Antibody substitutions against FabZ

A protein surface that mixes acidic, basic and nonpolar groups poses a chemical problem: a binder must displace water from it while compensating for the polar interactions that are lost. Here that surface belongs to the bacterial 3-hydroxyacyl-[acyl-carrier-protein] dehydratase FabZ, and the binder is an antibody Fv. All structures and binding outcomes below are computed, and none has been measured.

Target sequence: MSKVMLDSTAIQKIIPHRYPMLLIDRVEELVPGEMAVAKRNVTINEAVFNGHFPNNPVLPGALIVESLAQTGAVALLSQEDFKGKTAYFGGIESAEFRKVVRPGDTMRLEVHLEKVRGHIGLGKGVATVDGKRACTAELTFFID

Starting design: VH: EVTLKESGPALVKPTQTLTLTCTFSGFSLVYSSPHVGWIRQPPGKALEWLANIDGDDDKHYNPSLKNRLTISKDTSKNQVVLTMTNMDPVDTATYYCAKILFSVFGVWGQGTMVTVSS VL: DIQMTQSPSSLSASVGDRVTITCLASEDIDDDLAWYQQKPGKAPKLLIYAADILKNGVPSRFSGSGSGTDYTLTISSLQPEDFATYYCQQSYENVLTFGGGTKVEIK

In silico complex, binder last:
């Protein structure tokens, strides 16, 4: 029987990210090598809001993209053939931000992988809050 | 690869309730709480959206049909179920289920034809 | 509900022609627009989402454009396999509506 959700402990068995850089809280859909859907709860207690920005907490767009990248890494590194391998963030081919994300928001992070050519993979990702697009991105991963 | 297949009766009498099942298959390992929609198409006519269910069990219905529709899921069986009450001959259509990707219908089942007649 | 008006309802064109299909939304849908292709007797296939992003594996002769209420699907050089009906669909605000469809016939 397939699991319905991966909690934070299960995610840490798939990707190496840890506090303070582990940005995804749970994975709700996973097809290894193809796609993943994750959730991230954005809370006022995150240290980044001390500096971004005083009296106006806004999640930095770069951290939305990083959250999408970690979601893609779960899809990549959950494959049987990729156990023990490392996926490096290779680049941001495109990113567009449409909605500001603030403490109290929950992001839904959906990433789909394209077929890998050589040691480079491409992921297309969308982050939504309350069903509205906050970010779309195309990301590359190096697989070693 | 993920595939979807609709199942249910090919013939339904007017006033009866239609129950359709969408089954996911074609993968060796799935951690999935499916985000799925149902769409229908009367013969020779346009596509019409019916209902969606997401991974958090949030449900959305076509407002013109919402009092007749119920969508639910059984994750233990990799199934999503659509129920439509009080069928009428105008409801004759091909019924599709589809996997929702990026908030749109990215992967479709082959569809199942449902005829409503006496 | 957001109404989608798709035009033309049908068209005939030759192989190699540039074909455009338009879709008008009754209100701004913030690029939450998809295009589908449906061949006779087959289920629809997603071509484009978010107005202009091609789904993986879709030939580059297909492109989407537009914003606000006005959206366009373009086939830059029509091929024999492009005979099909095309539908637009908005996904703004959790109530989804399709356009009426455009049947593309190859001369």
């Amino acid at each position: 029987m397939s699991k319905v959700m991966l909690d934070s402990t299960a995610i840490q068995k798939i990707i190496p990210h840890r506090y303070p850089m582990l940005l995804i809280d749970r994975v709700e859909e996973l097809v290894p090598g193809e796609m993943a859907v994750a959730k991230r709860n954005v809370t006022i207690n995150e240290a980044v809001f001390n500096g971004h920005f005083p009296n106006n907490p806004v999640l930095p767009g770069a951290l939305i993209v990083e959250s999408l990248a970690q979601t893609g890494a779960v899809a990549l590194l959950s494959q049987e053939d990729f156990k023990g391998k490392t996926a490096y963030f290779g680049g941001i081919e495109s990113a567009e931000f449409r909605k500001v994300v603030r403490p109290g928001d929950t992001m839904r992070l959906e990433v789909h992988l394209e077929k890998v050519r050589g040691h480079i993979g491409l992921g297309k990702g969308v982050a939504t809050v309350d069903g509205k697009r906050a970010c779309t991105a195309e990301l590359t991963f190096f697989i070693d | 690869e993920v595939t979807l297949k609709e199942s249910g009766p090919a013939l339904v009498k007017p006033t009866q309730t239609l129950t359709l099942t969408c089954t996911f298959s074609g993968f060796s390992l799935v951690y999935s709480s499916p985000h799925v929609g149902w769409i229908r198409q009367p013969p020779g006519k346009a596509l019409e959206w019916l209902a969606n269910i997401d991974g958090d069990d949030d449900k959305h219905y076509n407002p013109s049909l919402k009092n007749r529709l119920t969508i639910s899921k059984d994750t233990s069986k990799n199934q999503v179920v659509l129920t439509m009450t009080n069928m009428d001959p105008v409801d004759t259509a091909t019924y599709y289920c589809a996997k929702i990707l990026f908030s749109v219908f990215g992967v479709w089942g082959q569809g199942t034809m449902v005829t409503v007649s006496s | 509900d957001i109404q989608m008006t798709q035009s033309p309802s049908s068209l005939s064109a030759s192989v190699g022609d540039r074909v455009t299909i338009t879709c008008l939304a009754s209100e701004d849908i913030d690029d939450d627009l998809a295009w589908y292709q449906q061949k006779p007797g087959k289920a629809p296939k997603l071509l484009i989402y978010a107005a202009d992003i091609l789904k993986n594996g879709v030939p580059s002769r297909f492109s989407g454009s537009g914003s606000g209420t006005d959206y366009t699907l373009t086939i830059s050089s029509l091929q024999p396999e492009d005979f099909a009906t095309y539908y637009c669909q908005q996904s703004y605000e959790n109530v989804l509506t399709f356009g009426g469809g455009t049947k593309v016939e190859i001369k």

Residues are numbered sequentially along each chain. Each round modifies the running best and is compared with it.

Round 1. In the computational model, does heavy-chain L101E tighten or loosen the complex?

Result: It tightens the modelled complex and becomes the running best. Both side chains rest against target H112 from CDR-H3, but glutamate may suit that polar ring better. Heavy-chain F27 and S33 also gain contact with target V31 and K3, respectively.

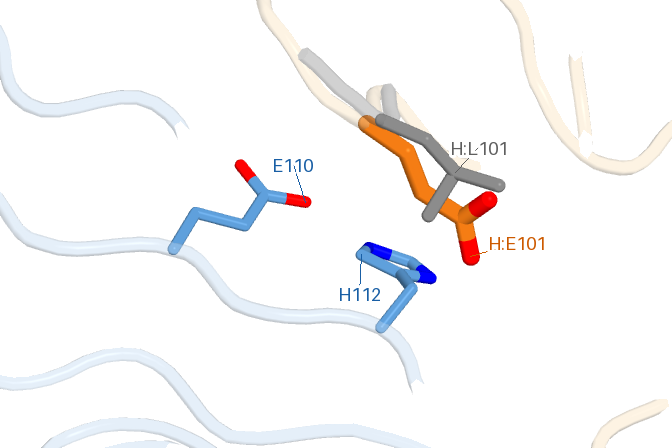
Heavy-chain L101E beside target E110 and H112, with the old side chain gray, the new one orange and target residues blue. Each close-up shows one of several predicted models, with close polar atoms joined by dashes; the text goes by what most predictions agree on, which may be fewer bonds.

Round 2. If the running best acquires heavy-chain F102R and light-chain D30T/Y92I, which direction does binding move?

Result: Sharply downward, the model predicts, and no reliable pose emerges. Heavy-chain F102 normally lies against target E110, H112, G125 and V126, while light-chain D30 pairs with target R98 and light-chain Y92 touches target K132. Disturbing any of these could be responsible.

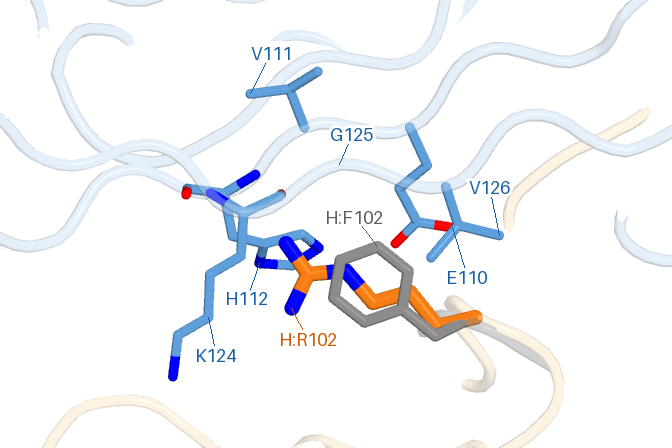
Heavy-chain F102R, overlaid on the earlier pose, near target E110, H112 and V126.

Round 3. Does heavy-chain S32G with light-chain D31P/I53L disrupt association with the target?

Result: Yes, predicted association is severely disrupted, leaving the binder's placement uncertain. Proline cannot keep the salt bridge from light-chain D31 to target R98 and may distort CDR-L1. Changing light-chain I53, against target T136, or the lightly engaged heavy-chain S32 may add to the cost.

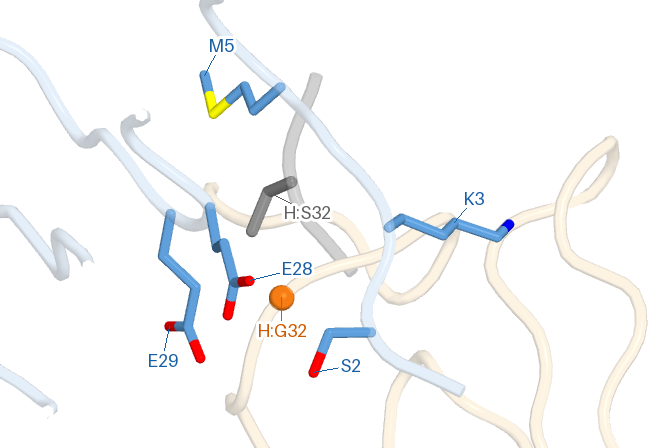
Heavy-chain S32G, overlaid on the earlier pose, near target M5, E28 and E29.

Round 4. Is the heavy-chain E101D variant going to bind worse?

Result: Yes, far worse by prediction, with no dependable pose. Aspartate keeps the charge but is one methylene shorter, suggesting that reach toward target H112 matters.

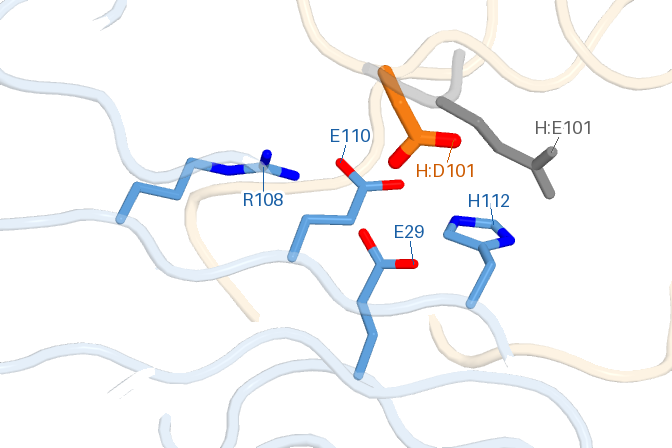
Heavy-chain E101D, overlaid on the earlier pose, near target R108, E110 and H112.

Round 5. Does heavy-chain K99R tighten or loosen the modelled complex?

Result: Neither; predicted binding is about the same, and lysine stays. Arginine gives up the salt bridge to target E29 and only grazes target V31, M35 and H112, while heavy-chain S33 leaves target K3. The contacts do not explain why these losses cost so little.

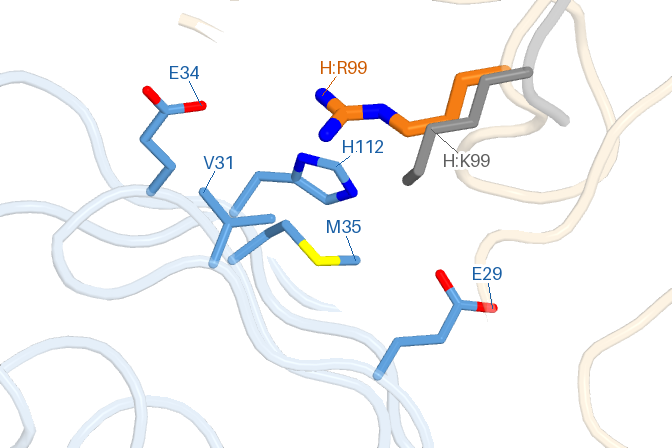
Heavy-chain K99R near target E29, V31, M35 and H112.

Round 6. Supposing the running best takes on heavy-chain F102K, which way does binding move?

Result: Steeply downward in the model, which cannot place the variant confidently. This lone substitution isolates the phenylalanine. A flexible, charged lysine probably cannot replace a flat ring against target H112, G125 and V126, even with acidic target E110 nearby.

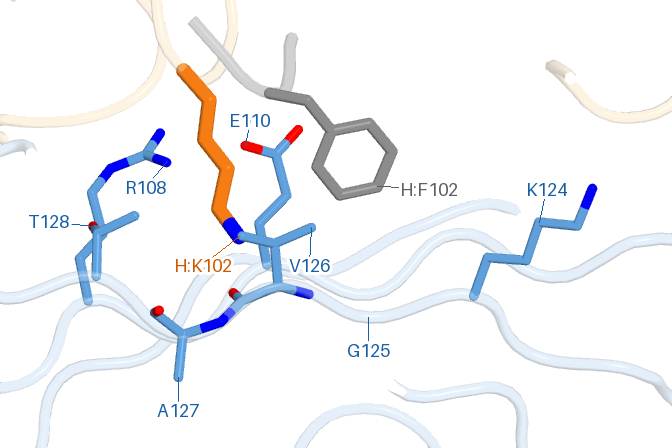
Heavy-chain F102K, overlaid on the earlier pose, near target E110, G125 and V126.

Round 7. Does heavy-chain K99M/E101Y with light-chain D30Q disrupt association?

Result: Yes, computed association falls greatly, and the pose is unresolved. The substitutions remove the charges that pair with target E29 and R98 and put a bulky ring at the position facing target H112. Their effects cannot be separated.

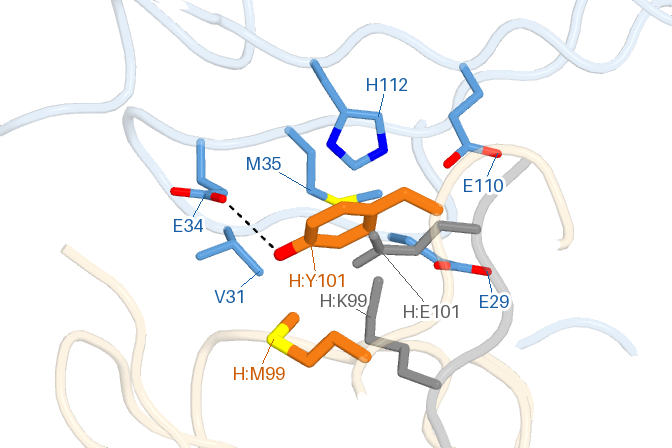
Heavy-chain K99M/E101Y near target E29, E110 and H112.

Round 8. Will the light-chain K55H variant bind the target worse?

Result: No, it is predicted to bind better and is carried forward. The CDR-L2 lysine only brushes target K124, and histidine makes no lasting target contact. Relief of repulsion between positive charges is a plausible reason.

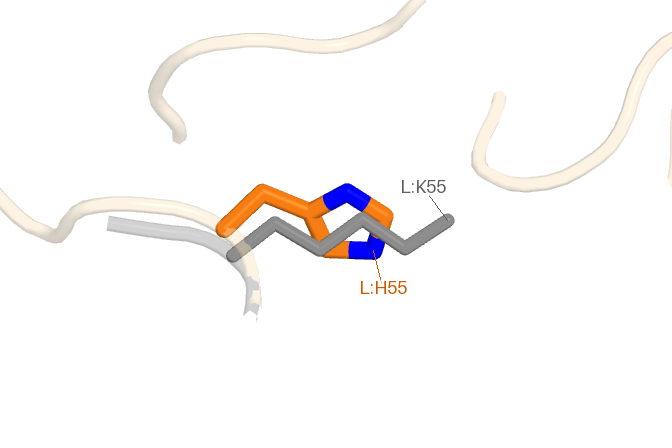
Light-chain K55H, with no target residue close enough to be drawn.

Round 9. In the model, does heavy-chain Y31H with light-chain D30T/A50L tighten or loosen the complex?

Result: It loosens the modelled complex drastically, leaving no trustworthy pose. Threonine forfeits the charge paired with target R98, and leucine may crowd target R133 where alanine fits. Heavy-chain Y31 makes only glancing contacts, but its replacement could also contribute.

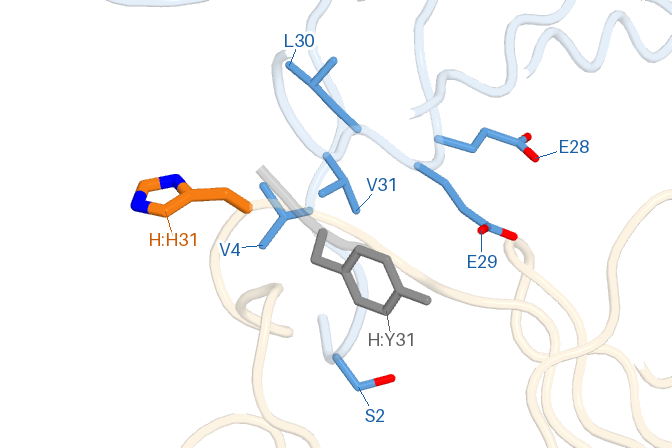
Heavy-chain Y31H near target V4, E28, E29 and L30.

Round 10. If heavy-chain V30T/E101L and light-chain D32Y enter the running best, where does binding go?

Result: Far downward, by prediction, and the new contacts are uncertain. The variant undoes the favorable glutamate, adds polarity against target V4 and removes the aspartate paired with target R133. Each is a possible cost.

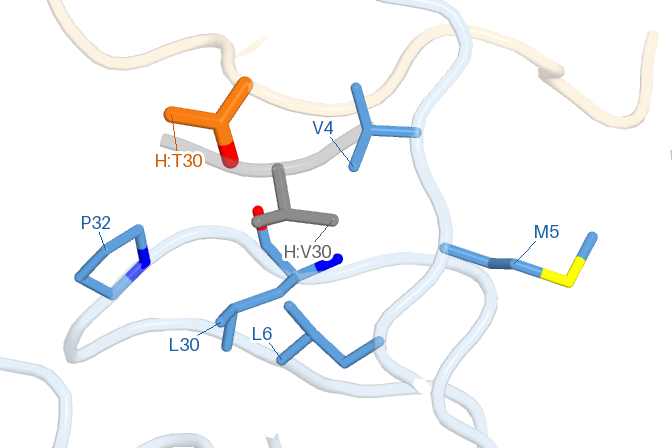
Heavy-chain V30T, overlaid on the earlier pose, near target V4, L30 and P32.

Round 11. Does heavy-chain V30S/K99R/E101L disrupt association with FabZ?

Result: Yes, predicted association is much weaker. Serine only skims target V4, arginine loses the bridge to target E29, and light-chain N56 loses its hydrogen bond to target K124. Leucine still meets target H112, though round 1 favors glutamate. New contacts from heavy-chain V2 to target V31 and light-chain D30 to target K99 apparently fail to compensate.

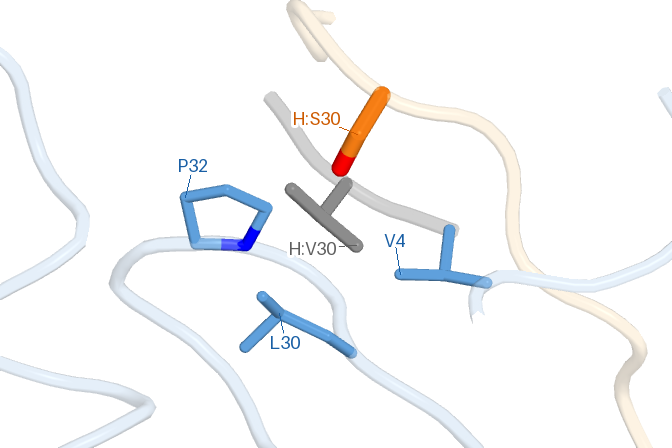
Heavy-chain V30S near target V4, L30 and P32, with the old binder overlaid on the new pose.

Round 12. Is the variant with heavy-chain L29Y and light-chain I53G/Y92G going to bind worse?

Result: No, modelled binding improves, giving a new running best. Where leucine scarcely reaches target S2, the CDR-H1 tyrosine nestles against target M5, L6 and E28 and hydrogen-bonds to the backbone of target V4 and L6. Its own backbone pairs with target L30, which also gains a hydrogen bond from heavy-chain S28.

The glycines surrender contact with target T136 and K132, but light-chain E93 now forms a salt bridge with the latter, and heavy-chain F102 reaches target K124. Tyrosine's contacts are suggestive, although no variant isolates its effect.

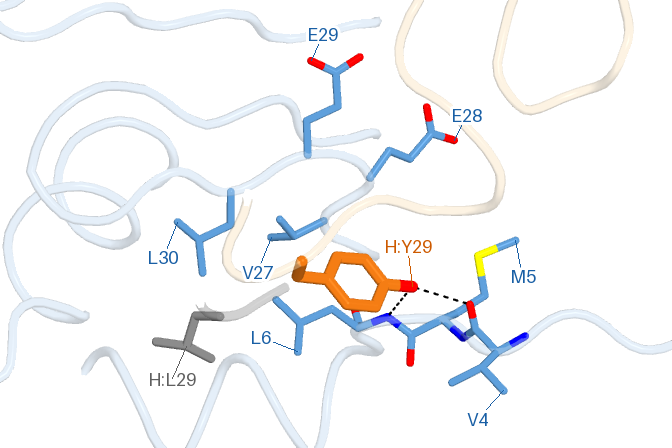
Heavy-chain L29Y near target V4, M5, L6 and E28, with the old binder overlaid on the new pose.

Round 13. Does heavy-chain S28R/F102A with light-chain N56D tighten or loosen the computed complex?

Result: It greatly loosens the computed complex, and no clear pose remains. The ring lying against target H112 and V126 disappears, as does the serine hydroxyl by target L30. The new aspartate may also repel target E114, which the asparagine touches.

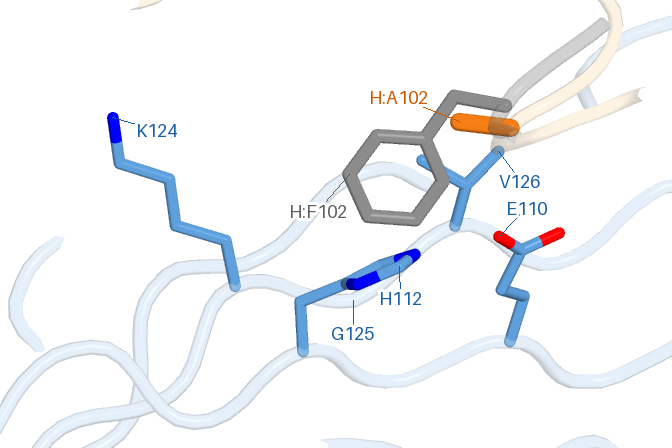
Heavy-chain F102A near target E110, H112, K124 and V126.

Round 14. With light-chain D32W added to the running best, which direction does binding move?

Result: Far downward, according to the model. Tryptophan leans on target T128 and R133 but cannot form aspartate's salt bridge to that arginine. Light-chain D31 also loses its backbone hydrogen bond to target R133, and light-chain E93 its bridge to target K132. Bulk seems a poor exchange for charge pairing at this basic patch.

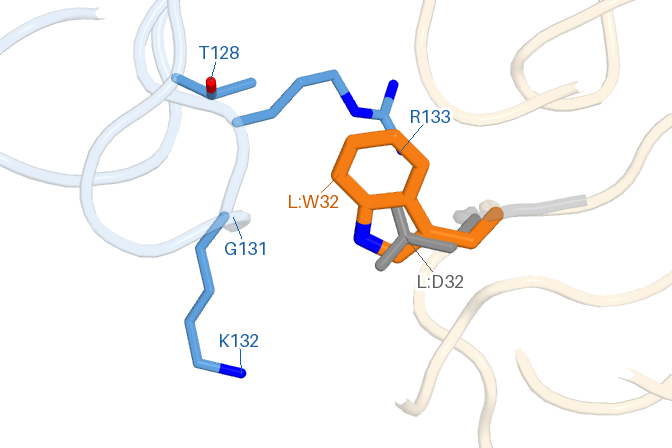
Light-chain D32W near target T128, K132 and R133.

Round 15. Does heavy-chain Y29F/F102L with light-chain N56S disrupt association?

Result: Yes, modelled association suffers badly, and the pose is unreliable. These modest-looking changes remove the hydroxyl by target V4 and L6, the ring against target H112 and V126, and the amide by target E114 and K124. Which loss matters most is unknown.

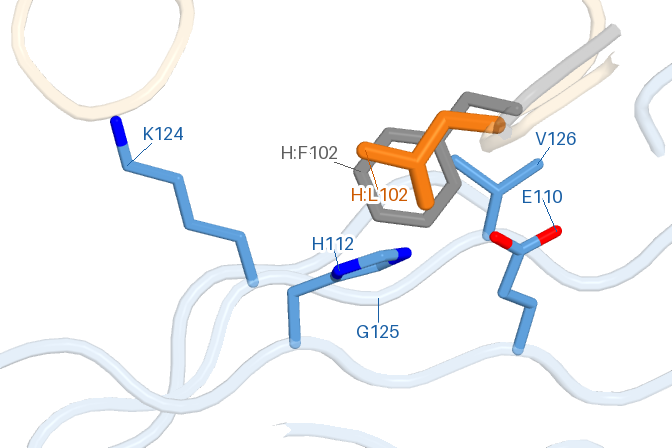
Heavy-chain F102L near target E110, H112, G125 and V126.

Round 16. Will the variant with heavy-chain Y31D and light-chain D52K/G92Y bind worse?

Result: No, it is predicted to bind better, and all three substitutions are kept. Heavy-chain D31 trades tyrosine's contact with target K3 and M5 for a salt bridge to target R26, keeping its backbone bond to target E28 despite their like charges. Light-chain K52 turns a like-charge encounter with target E96 into a salt bridge, while the restored light-chain Y92 makes no persistent target contact.

Elsewhere, heavy-chain H35 meets target R108, and heavy-chain D56 loses its bridge to target K39. Better overall charge matching may explain the gain.

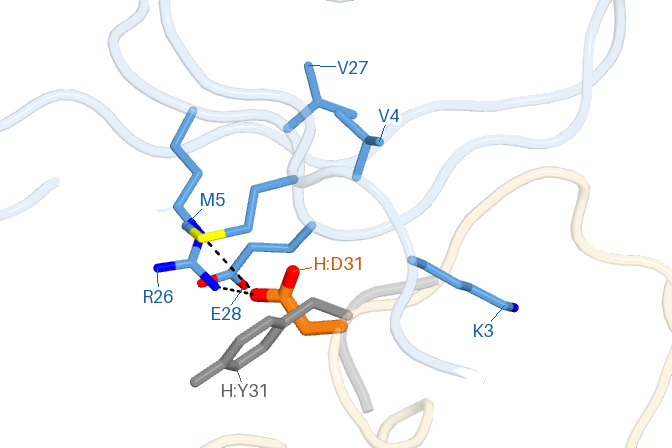
Heavy-chain Y31D near target K3, M5, R26 and E28.

Round 17. In the model, does heavy-chain Y29P/D31V with light-chain N56S tighten or loosen the complex?

Result: It loosens the modelled complex severely, and the pose shifts. Proline, lacking a backbone NH, loses touch with the target, while valine meets target M5 instead of pairing with target R26. Heavy-chain F27, S28 and H35 lose interactions too, suggesting that CDR-H1 is dislodged. Serine's hydrogen bond to target E114 and a restored bridge from heavy-chain D56 to target K39 appear insufficient.

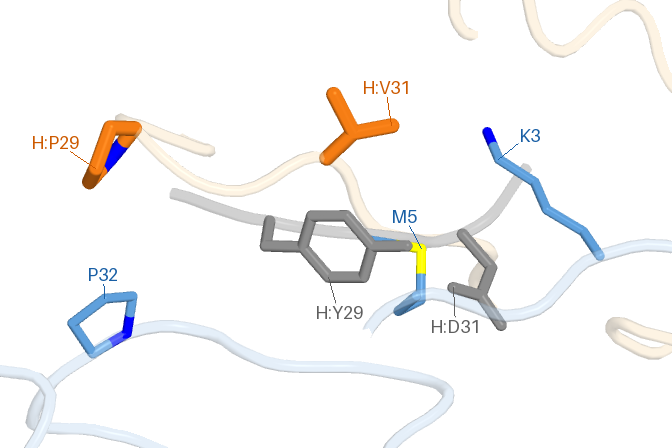
Heavy-chain Y29P/D31V near target K3, M5 and P32, with the old binder overlaid on the new pose.

The best design overall comes from round 16 and carries heavy-chain L29Y/Y31D/L101E and light-chain D52K/I53G/K55H. Its interface is confidently modelled, and it is predicted to bind far better than the start.

Final design: VH: EVTLKESGPALVKPTQTLTLTCTFSGFSYVDSSPHVGWIRQPPGKALEWLANIDGDDDKHYNPSLKNRLTISKDTSKNQVVLTMTNMDPVDTATYYCAKIEFSVFGVWGQGTMVTVSS VL: DIQMTQSPSSLSASVGDRVTITCLASEDIDDDLAWYQQKPGKAPKLLIYAAKGLHNGVPSRFSGSGSGTDYTLTISSLQPEDFATYYCQQSYENVLTFGGGTKVEIK

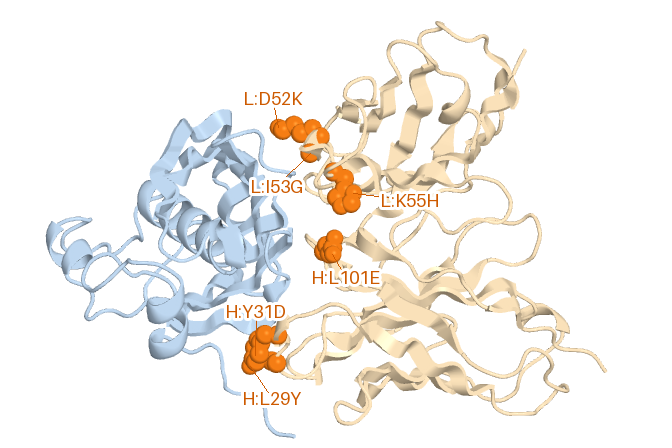
The final complex, with the target pale blue, the binder pale orange and side chains that differ from the start as orange spheres.

For this target, the predictions favor a CDR-H3 with phenylalanine at heavy-chain 102, lying across target E110, H112 and K124 to V126, and glutamate at heavy-chain 101 beside target H112. In CDR-H1 they favor backbone pairing with target E28 and L30, with tyrosine at heavy-chain 29 and aspartate at heavy-chain 31, though both are tested only in combinations.

On the light chain, the predictions favor matched charges: aspartates at 30 to 32 facing target R98 and R133, lysine at 52 facing target E96, and histidine over lysine at 55. Of these, only positions 32 and 55 are tested alone. The clearest changes to avoid are a positive charge at heavy-chain 102, a shorter acid at heavy-chain 101 and a bulky aromatic at light-chain 32. Less directly, the predictions also discourage proline where a loop's backbone bonds to the target.